# Refining a minibinder against a VOC domain-containing protein

The target is a VOC domain-containing protein from Actinomycetota.

Target sequence: MELRYLYVGSPDVGRAVAAWLRVPGAKARWRFRHFGADVAAIDVGSAPVVLLADHRPPGSILPIYAVDDLDSSLETLEEAGWSRDVGPMGTPEGLACVVRHDDGGTIALLKVERPNAMDSAYADGANAHAVRLAAAP

Starting binder: GKSLKERLEEEMEKEKEQFKKILKKDNLEDIKKFIDDFYEKYVKPVDEDDEELKKLVENVLSDFQMTLFNKVISLKEKQ

Here is the predicted structure of the unmutated complex.
Amino acid sequence: MELRYLYVGSPDVGRAVAAWLRVPGAKARWRFRHFGADVAAIDVGSAPVVLLADHRPPGSILPIYAVDDLDSSLETLEEAGWSRDVGPMGTPEGLACVVRHDDGGTIALLKVERPNAMDSAYADGANAHAVRLAAAP
Amino acid sequence: GKSLKERLEEEMEKEKEQFKKILKKDNLEDIKKFIDDFYEKYVKPVDEDDEELKKLVENVLSDFQMTLFNKVISLKEKQ
């Protein structure tokens, strides 16, 4: 498995994005306000991509691992004492499942089937949920 | 006349309205089934070589999936 995202609880996504954009090489890939959630993706030049989300507990971090096969990865983790917390469920990129272990913490597994889905949705100029960044003064 | 793209856009608007109705019922299993049915009807059979139509239906799918994901995550945080 490969670490693809860190899903970070950020109560003020706009301020968090602004703070990240001062870091040389960091850029916003997309941002959506959708169904009561504000979520932005920051590309820092390498994996993982940082997701800043206001519907997660402030300061929380959920590691999201890309896997080749979700069912076999879940079987392996369940044999090791992990249990499913959320899902499996569809996401724009593919099937995801949140798993937890009392001693190991909480992570998400993602089978990536459509790696460009979020970028494609964001590039759609008619997407009313996409938050467009104005040029910085 | 309407192009194939324009007719599909009208179908997508109808699906978005039906999705809003499903959301009001607030049943996660029904929402998931609606999204699965939408995938099978519009996304799976779309011509993969027609990038314009493929993006049209996949962007609607992504919108529905983002809604379900955000709803589930929000409910989990309130427990």

All structures and binding effects described here are computed, not measured.

## Helix 3 and its neighbors

Binder residue V72, in helix 3, rests against the target's V86 and M89. Does the replacement V72A weaken or strengthen the binder's grip?

Prediction: It strengthens it, and this candidate becomes the incumbent, the design to beat. Alanine keeps the M89 contact and gives up V86. The contacts do not explain the gain, though alanine generally suits a helix better than valine.

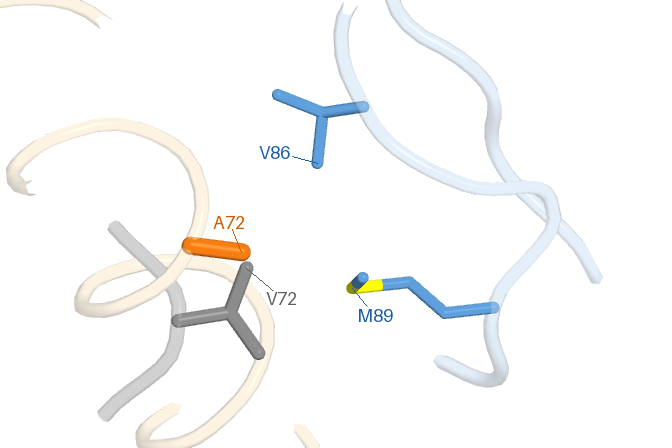
V72A beside target V86 and M89, with the old side chain gray, the new one orange and target residues blue. Only one of the repeated predictions is pictured each time, with dashes for its possible hydrogen bonds; the text counts only contacts that most of the models share.

The binder's K20 (helix 1) and F64 (helix 3) touch target F35, its L68 (helix 3) touches M89, and its S74, in the following loop, hydrogen-bonds to H55. How is binding affected by K20S, F64M, L68I and S74Y together?

Prediction: Very negatively. No reliable bound arrangement emerges. Disturbing both sides of the F35 contact while crowding H55 may be too much, but no single replacement can be blamed.

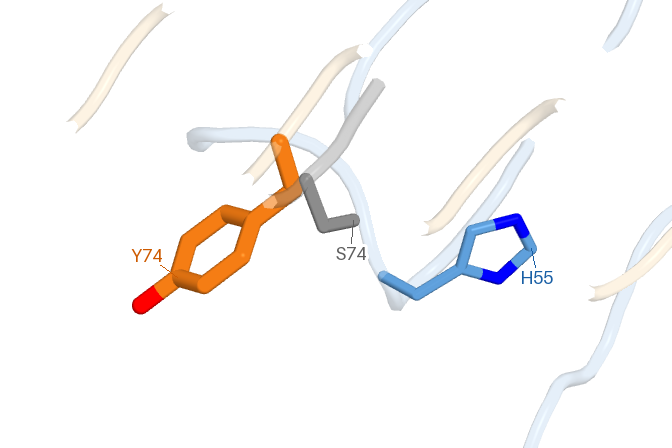
S74Y next to target H55.

Binder N70, in helix 3, hydrogen-bonds to target Y7 and H55, while binder K76, in the loop, touches V86 and forms a salt bridge with D85. Is binding better after N70H and K76W?

Prediction: No, it is far worse, with no dependable docked structure. Tryptophan cannot form the salt bridge, and histidine may fit poorly between Y7 and H55.

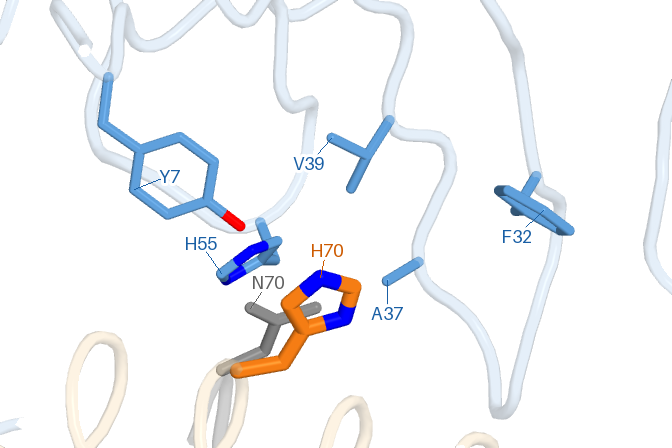
N70H among target Y7, F32, A37, V39 and H55.

Binder L23, in helix 1, leans on target F35, and binder L68 on M89. What is the best estimate for binding after L23Q and L68K?

Prediction: Much weaker, and the binder cannot be placed with confidence. Both replacements put polar groups against oily target side chains, a plausible cost.

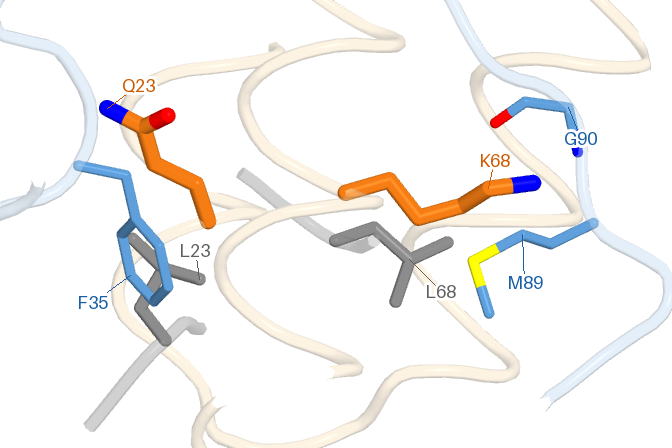
L23Q and L68K with target F35, M89 and G90.

## The polar contacts at either end of helix 3

Binder N59, in helix 3, touches target N127. Is N59M likely to harm binding?

Prediction: Yes, likely harmful. Methionine still reaches N127, so no lost contact explains the decline. This polar spot may prefer a side chain capable of hydrogen bonding.

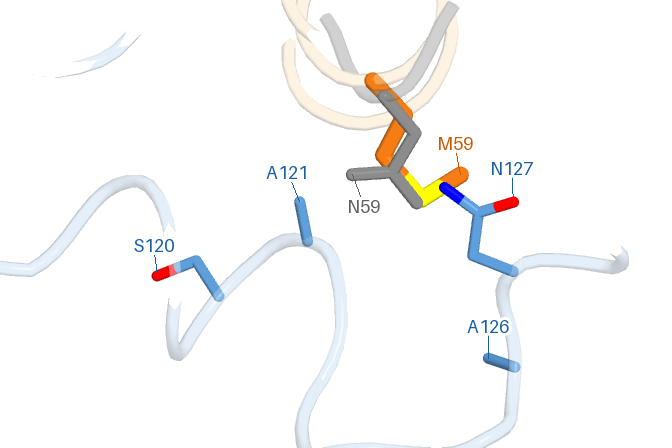
N59M near target S120, A121, A126 and N127.

In the binder's loop, S74 hydrogen-bonds to target H55, including its backbone, and E77 touches P57 and forms a salt bridge with R56. Do S74D and E77D loosen or tighten the grip?

Prediction: Neither; it is essentially unchanged, and the incumbent stays. Both aspartates pair with R56, and D74 keeps a hydrogen bond to H55. Losses may offset this, including the P57 contact and the salt bridge from binder K76 to target D85.

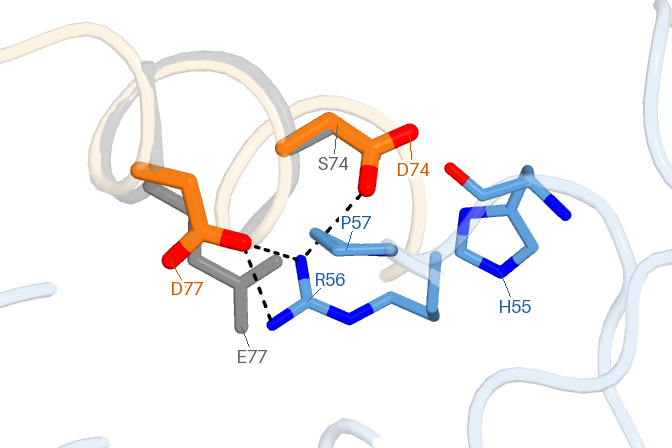
S74D and E77D alongside target H55, R56 and P57.

Binder K16, in helix 1, grazes target F35 and H129. Binder D63, in helix 3, hydrogen-bonds to H34, Y122, N127 and H129. What do K16R and D63Y do to binding?

Prediction: They hurt it. Arginine settles against F35 and hydrogen-bonds to H129, but tyrosine merely rests on F32 and H34. Losing the aspartate's polar network probably outweighs what arginine adds.

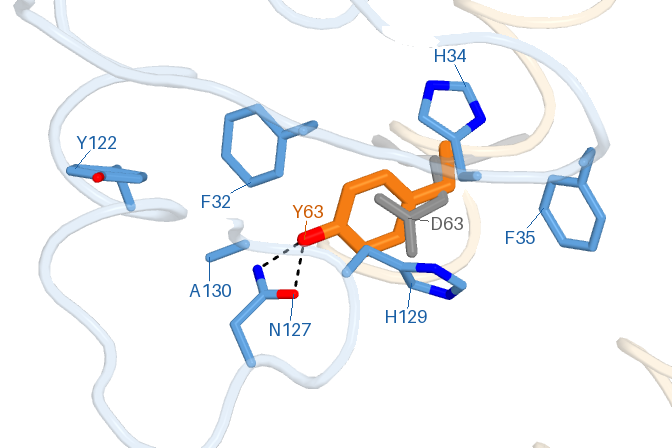
D63Y with target F32, H34, F35, Y122, N127 and H129.

## The face of helix 3 and the adjoining loop

On the binder, M66 contacts target F32, P92 and M118; N70 hydrogen-bonds to Y7 and H55; A72 touches M89; and E77 meets R56 and P57. Do M66F, N70T, A72M and E77D improve binding?

Prediction: Yes, and all four pass into the new incumbent. F66 keeps methionine's partners and adds W30 and V39. T70 touches A37 and hydrogen-bonds to H55 through its own backbone, M72 regains V86, and D77 loses steady contact. Binder N59 also gains hydrogen bonds to target S120. Fuller hydrophobic packing is a plausible reason, though the credit cannot be divided.

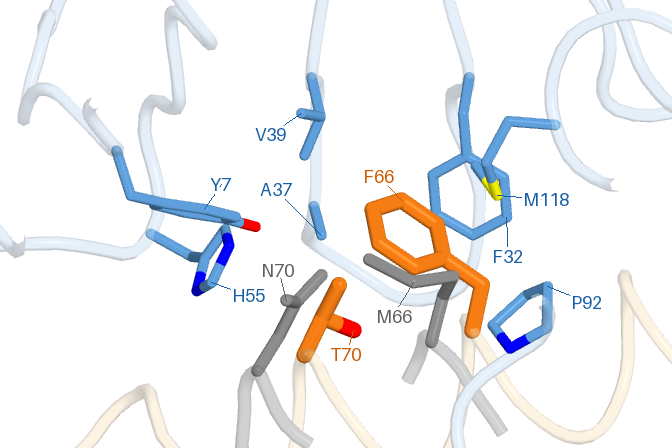
M66F and N70T among target Y7, F32, A37, V39, H55, P92 and M118.

Binder L68 now has no stable partner, while binder M72 lies against target V86 and M89. Would L68Y with M72A strengthen, weaken or preserve binding?

Prediction: Weaken it, by this estimate. Tyrosine reaches M89, but alanine only brushes V86 and M89, and binder I73 loses target Y7. Since alanine helped at 72 earlier, either its value depends on its surroundings or the tyrosine is responsible.

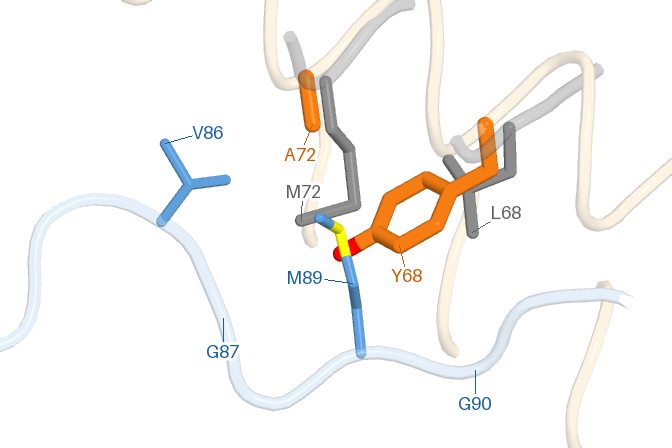
L68Y and M72A near target V86, G87, M89 and G90.

In helix 3, binder L61 grazes target R114, T67 hydrogen-bonds to H34, and M72 covers V86 and M89. The loop's S74 now only skims H55. Are L61Y, T67E, M72P and S74P likely to do harm?

Prediction: Yes, severe harm, leaving no credible complex. Proline lacks the backbone NH that a helix needs, making M72P a natural suspect, although it is not tested alone.

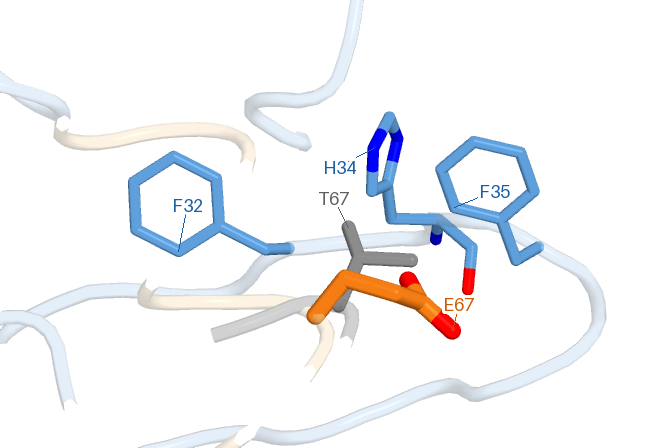
T67E beside target F32, H34 and F35.

Binder N59 hydrogen-bonds to target S120 and touches A121; binder Q65, in helix 3, lies on T91 and P92 and hydrogen-bonds to R114. S74 skims H55, and D77 has no lasting partner. Do N59H, Q65H, S74N and D77M weaken or strengthen the hold?

Prediction: They weaken it greatly, and the binder's position becomes uncertain. Histidine rings may be unable to reproduce the hydrogen bonds of the two amides.

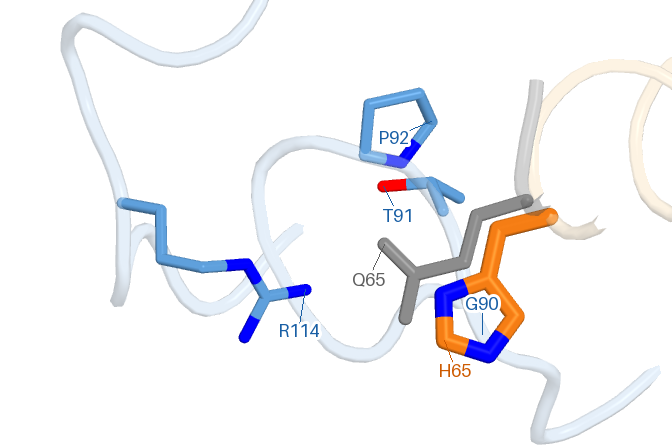
Q65H with target G90, T91, P92 and R114.

Binder F66 nestles among target W30, F32, V39, P92 and M118. Along the same helix, F69 contacts Y7, M89 and T91, and T70 meets A37 and H55, which S74 also brushes. How does binding respond to F66W, F69Y, T70I and S74D?

Prediction: Very badly, with no trustworthy placement. Enlarging three neighboring side chains may overfill the center of the interface.

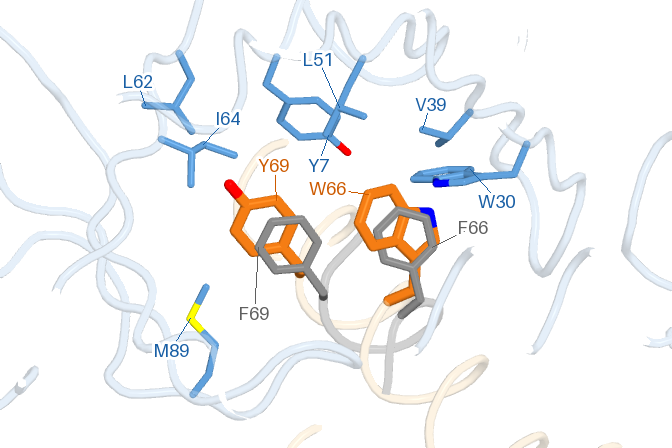
F66W and F69Y with target residues including Y7, W30, V39 and M89.

Binder F19, in helix 1, touches target H34, and binder K76 now lies against R56. Is binding better with F19H and K76H?

Prediction: No, far worse; the model finds no convincing complex. These modest contacts hardly explain so large a drop. F19 might also support the binder's own fold.

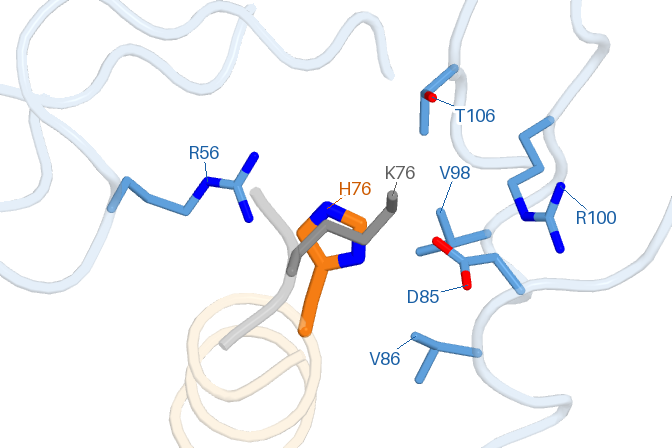
K76H near target R56, D85, V86 and V98.

## The flank facing R114 and M89

Binder Q65 rests on target T91 and P92 and hydrogen-bonds to R114. What is the best estimate for Q65K alone?

Prediction: Much weaker binding. Lysine finds no steady partner and the binder shifts, breaking its K55 salt bridge to target D124 and its N59 hydrogen bonds to S120. Repulsion from R114 may contribute, as may losing glutamine's fit, which histidine could also have disrupted earlier.

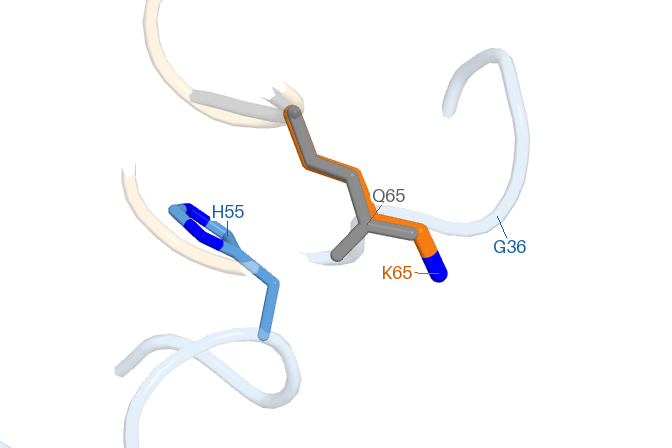
Q65K with target G36 and H55, the incumbent superimposed on the candidate's pose.

Binder L61 lightly touches target R114, and binder M72 spans V86 and M89. Are L61R and M72L likely to damage binding?

Prediction: Yes, badly. Arginine makes no stable contact, leucine retains only M89, and the binder moves, costing its D63 a hydrogen bond to target Y122. Losing V86 is tolerated in the first candidate, so a positive charge near R114 or leucine's branched shape may matter more.

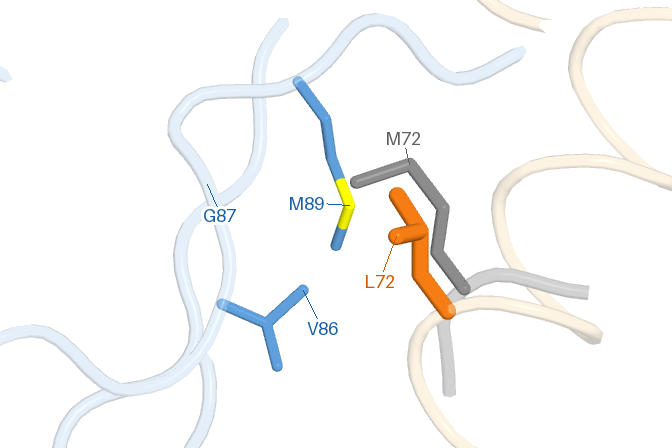
M72L against target V86, G87 and M89.

## The loops at H55 and H34, and the pocket beside them

Binder S74 makes only glancing contact with target H55. Does S74N on its own weaken or strengthen the grip?

Prediction: It weakens it. Asparagine sits more fully against H55, and binder K20 and T67 gain contact with target F35, so the contacts leave the decline unexplained. Size alone is an unlikely cause, since the similar aspartate is tolerated in an earlier candidate.

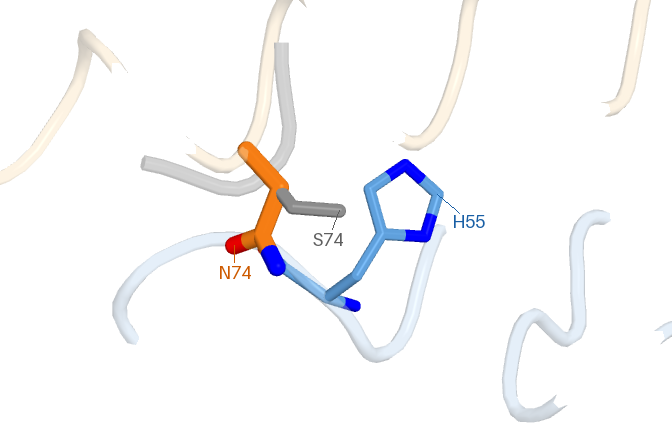
S74N beside target H55.

In the incumbent, neither K20 nor I22 of binder helix 1 holds a steady target contact. How is binding affected by K20E and I22V?

Prediction: Positively, and both enter the new incumbent. E20 rests against target H34 and hydrogen-bonds to it, and binder K71 picks up F35. V22 still has no partner. A carboxylate suits histidine, making glutamate the likelier contributor, though the pair is never separated.

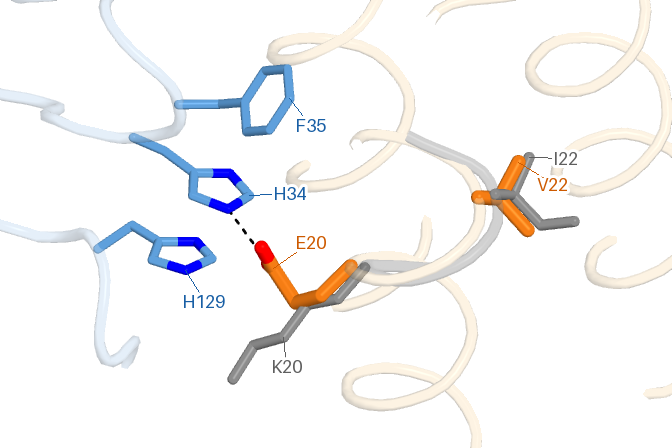
K20E and I22V with target H34, F35 and H129.

Binder F66 is now surrounded by target W30, F32, V39, P92, M118 and Y122. Is binding better after F66Y, or not?

Prediction: Not; it is far worse. Tyrosine gains H34 but loses W30, F32 and Y122. The hydrogen bonds from binder E20 to H34 and from binder N59 to the S120 backbone also disappear. The pocket probably has little room for extra bulk or a polar group, consistent with the earlier tryptophan candidate.

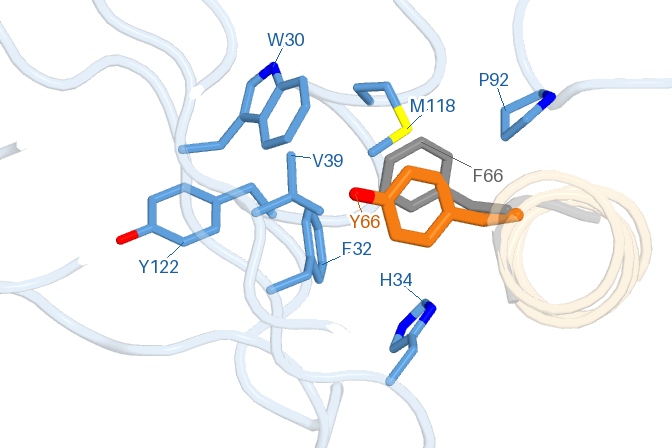
F66Y among target W30, F32, H34, V39, P92, M118 and Y122.

Binder L75, in the loop, lies on target R56 and P57 and shares a backbone-to-backbone hydrogen bond with H55. Would L75F strengthen, weaken or preserve binding?

Prediction: Preserve it, by this estimate, so the incumbent stays. Phenylalanine keeps the same contacts while neighboring residues trade a few. The backbone bond needs no particular side chain, which may explain the tolerance.

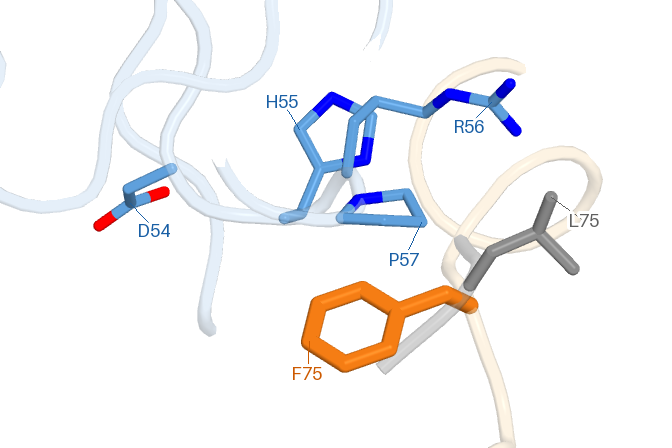
L75F alongside target D54, H55, R56 and P57.

## What this target wants

The best design overall carries K20E, I22V, M66F, N70T, V72M and E77D relative to the start. Its predicted binding is far better, with a confidently modelled interface.

Final binder: GKSLKERLEEEMEKEKEQFEKVLKKDNLEDIKKFIDDFYEKYVKPVDEDDEELKKLVENVLSDFQFTLFTKMISLKDKQ

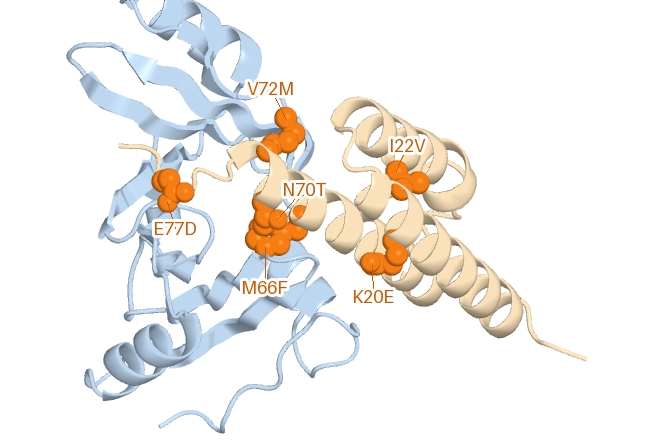
The final complex, with the target pale blue, the binder pale orange and side chains that differ from the start as orange spheres.

The predictions favor a hydrophobic center on binder helix 3. Phenylalanine at 66 fills the pocket around target W30, F32, V39 and M118, F69 meets Y7, M89 and T91, and I73 meets Y7 and M89. Methionine at 72 covers V86 and M89, though alanine also does well in an earlier setting. Small T70 fits beside A37 and H55.

Around that center, they favor well-matched polar side chains on the binder: N59 for target S120, D63 for Y122 and H129, neutral Q65 over T91 and P92, and T67 and E20 for H34. Binder L23 supplies a hydrophobic partner for target F35. In the binder's loop, serine suits 74, while 75 accepts leucine or phenylalanine.

The clearest predicted penalties come from tyrosine at 66 and lysine at 65, followed by methionine at 59 and asparagine at 74, each tested alone. Evidence from combined replacements, which is less certain, also argues against proline within helix 3, overfilling the center, adding positive charge near target R114 and giving up the binder's D63 hydrogen bonds.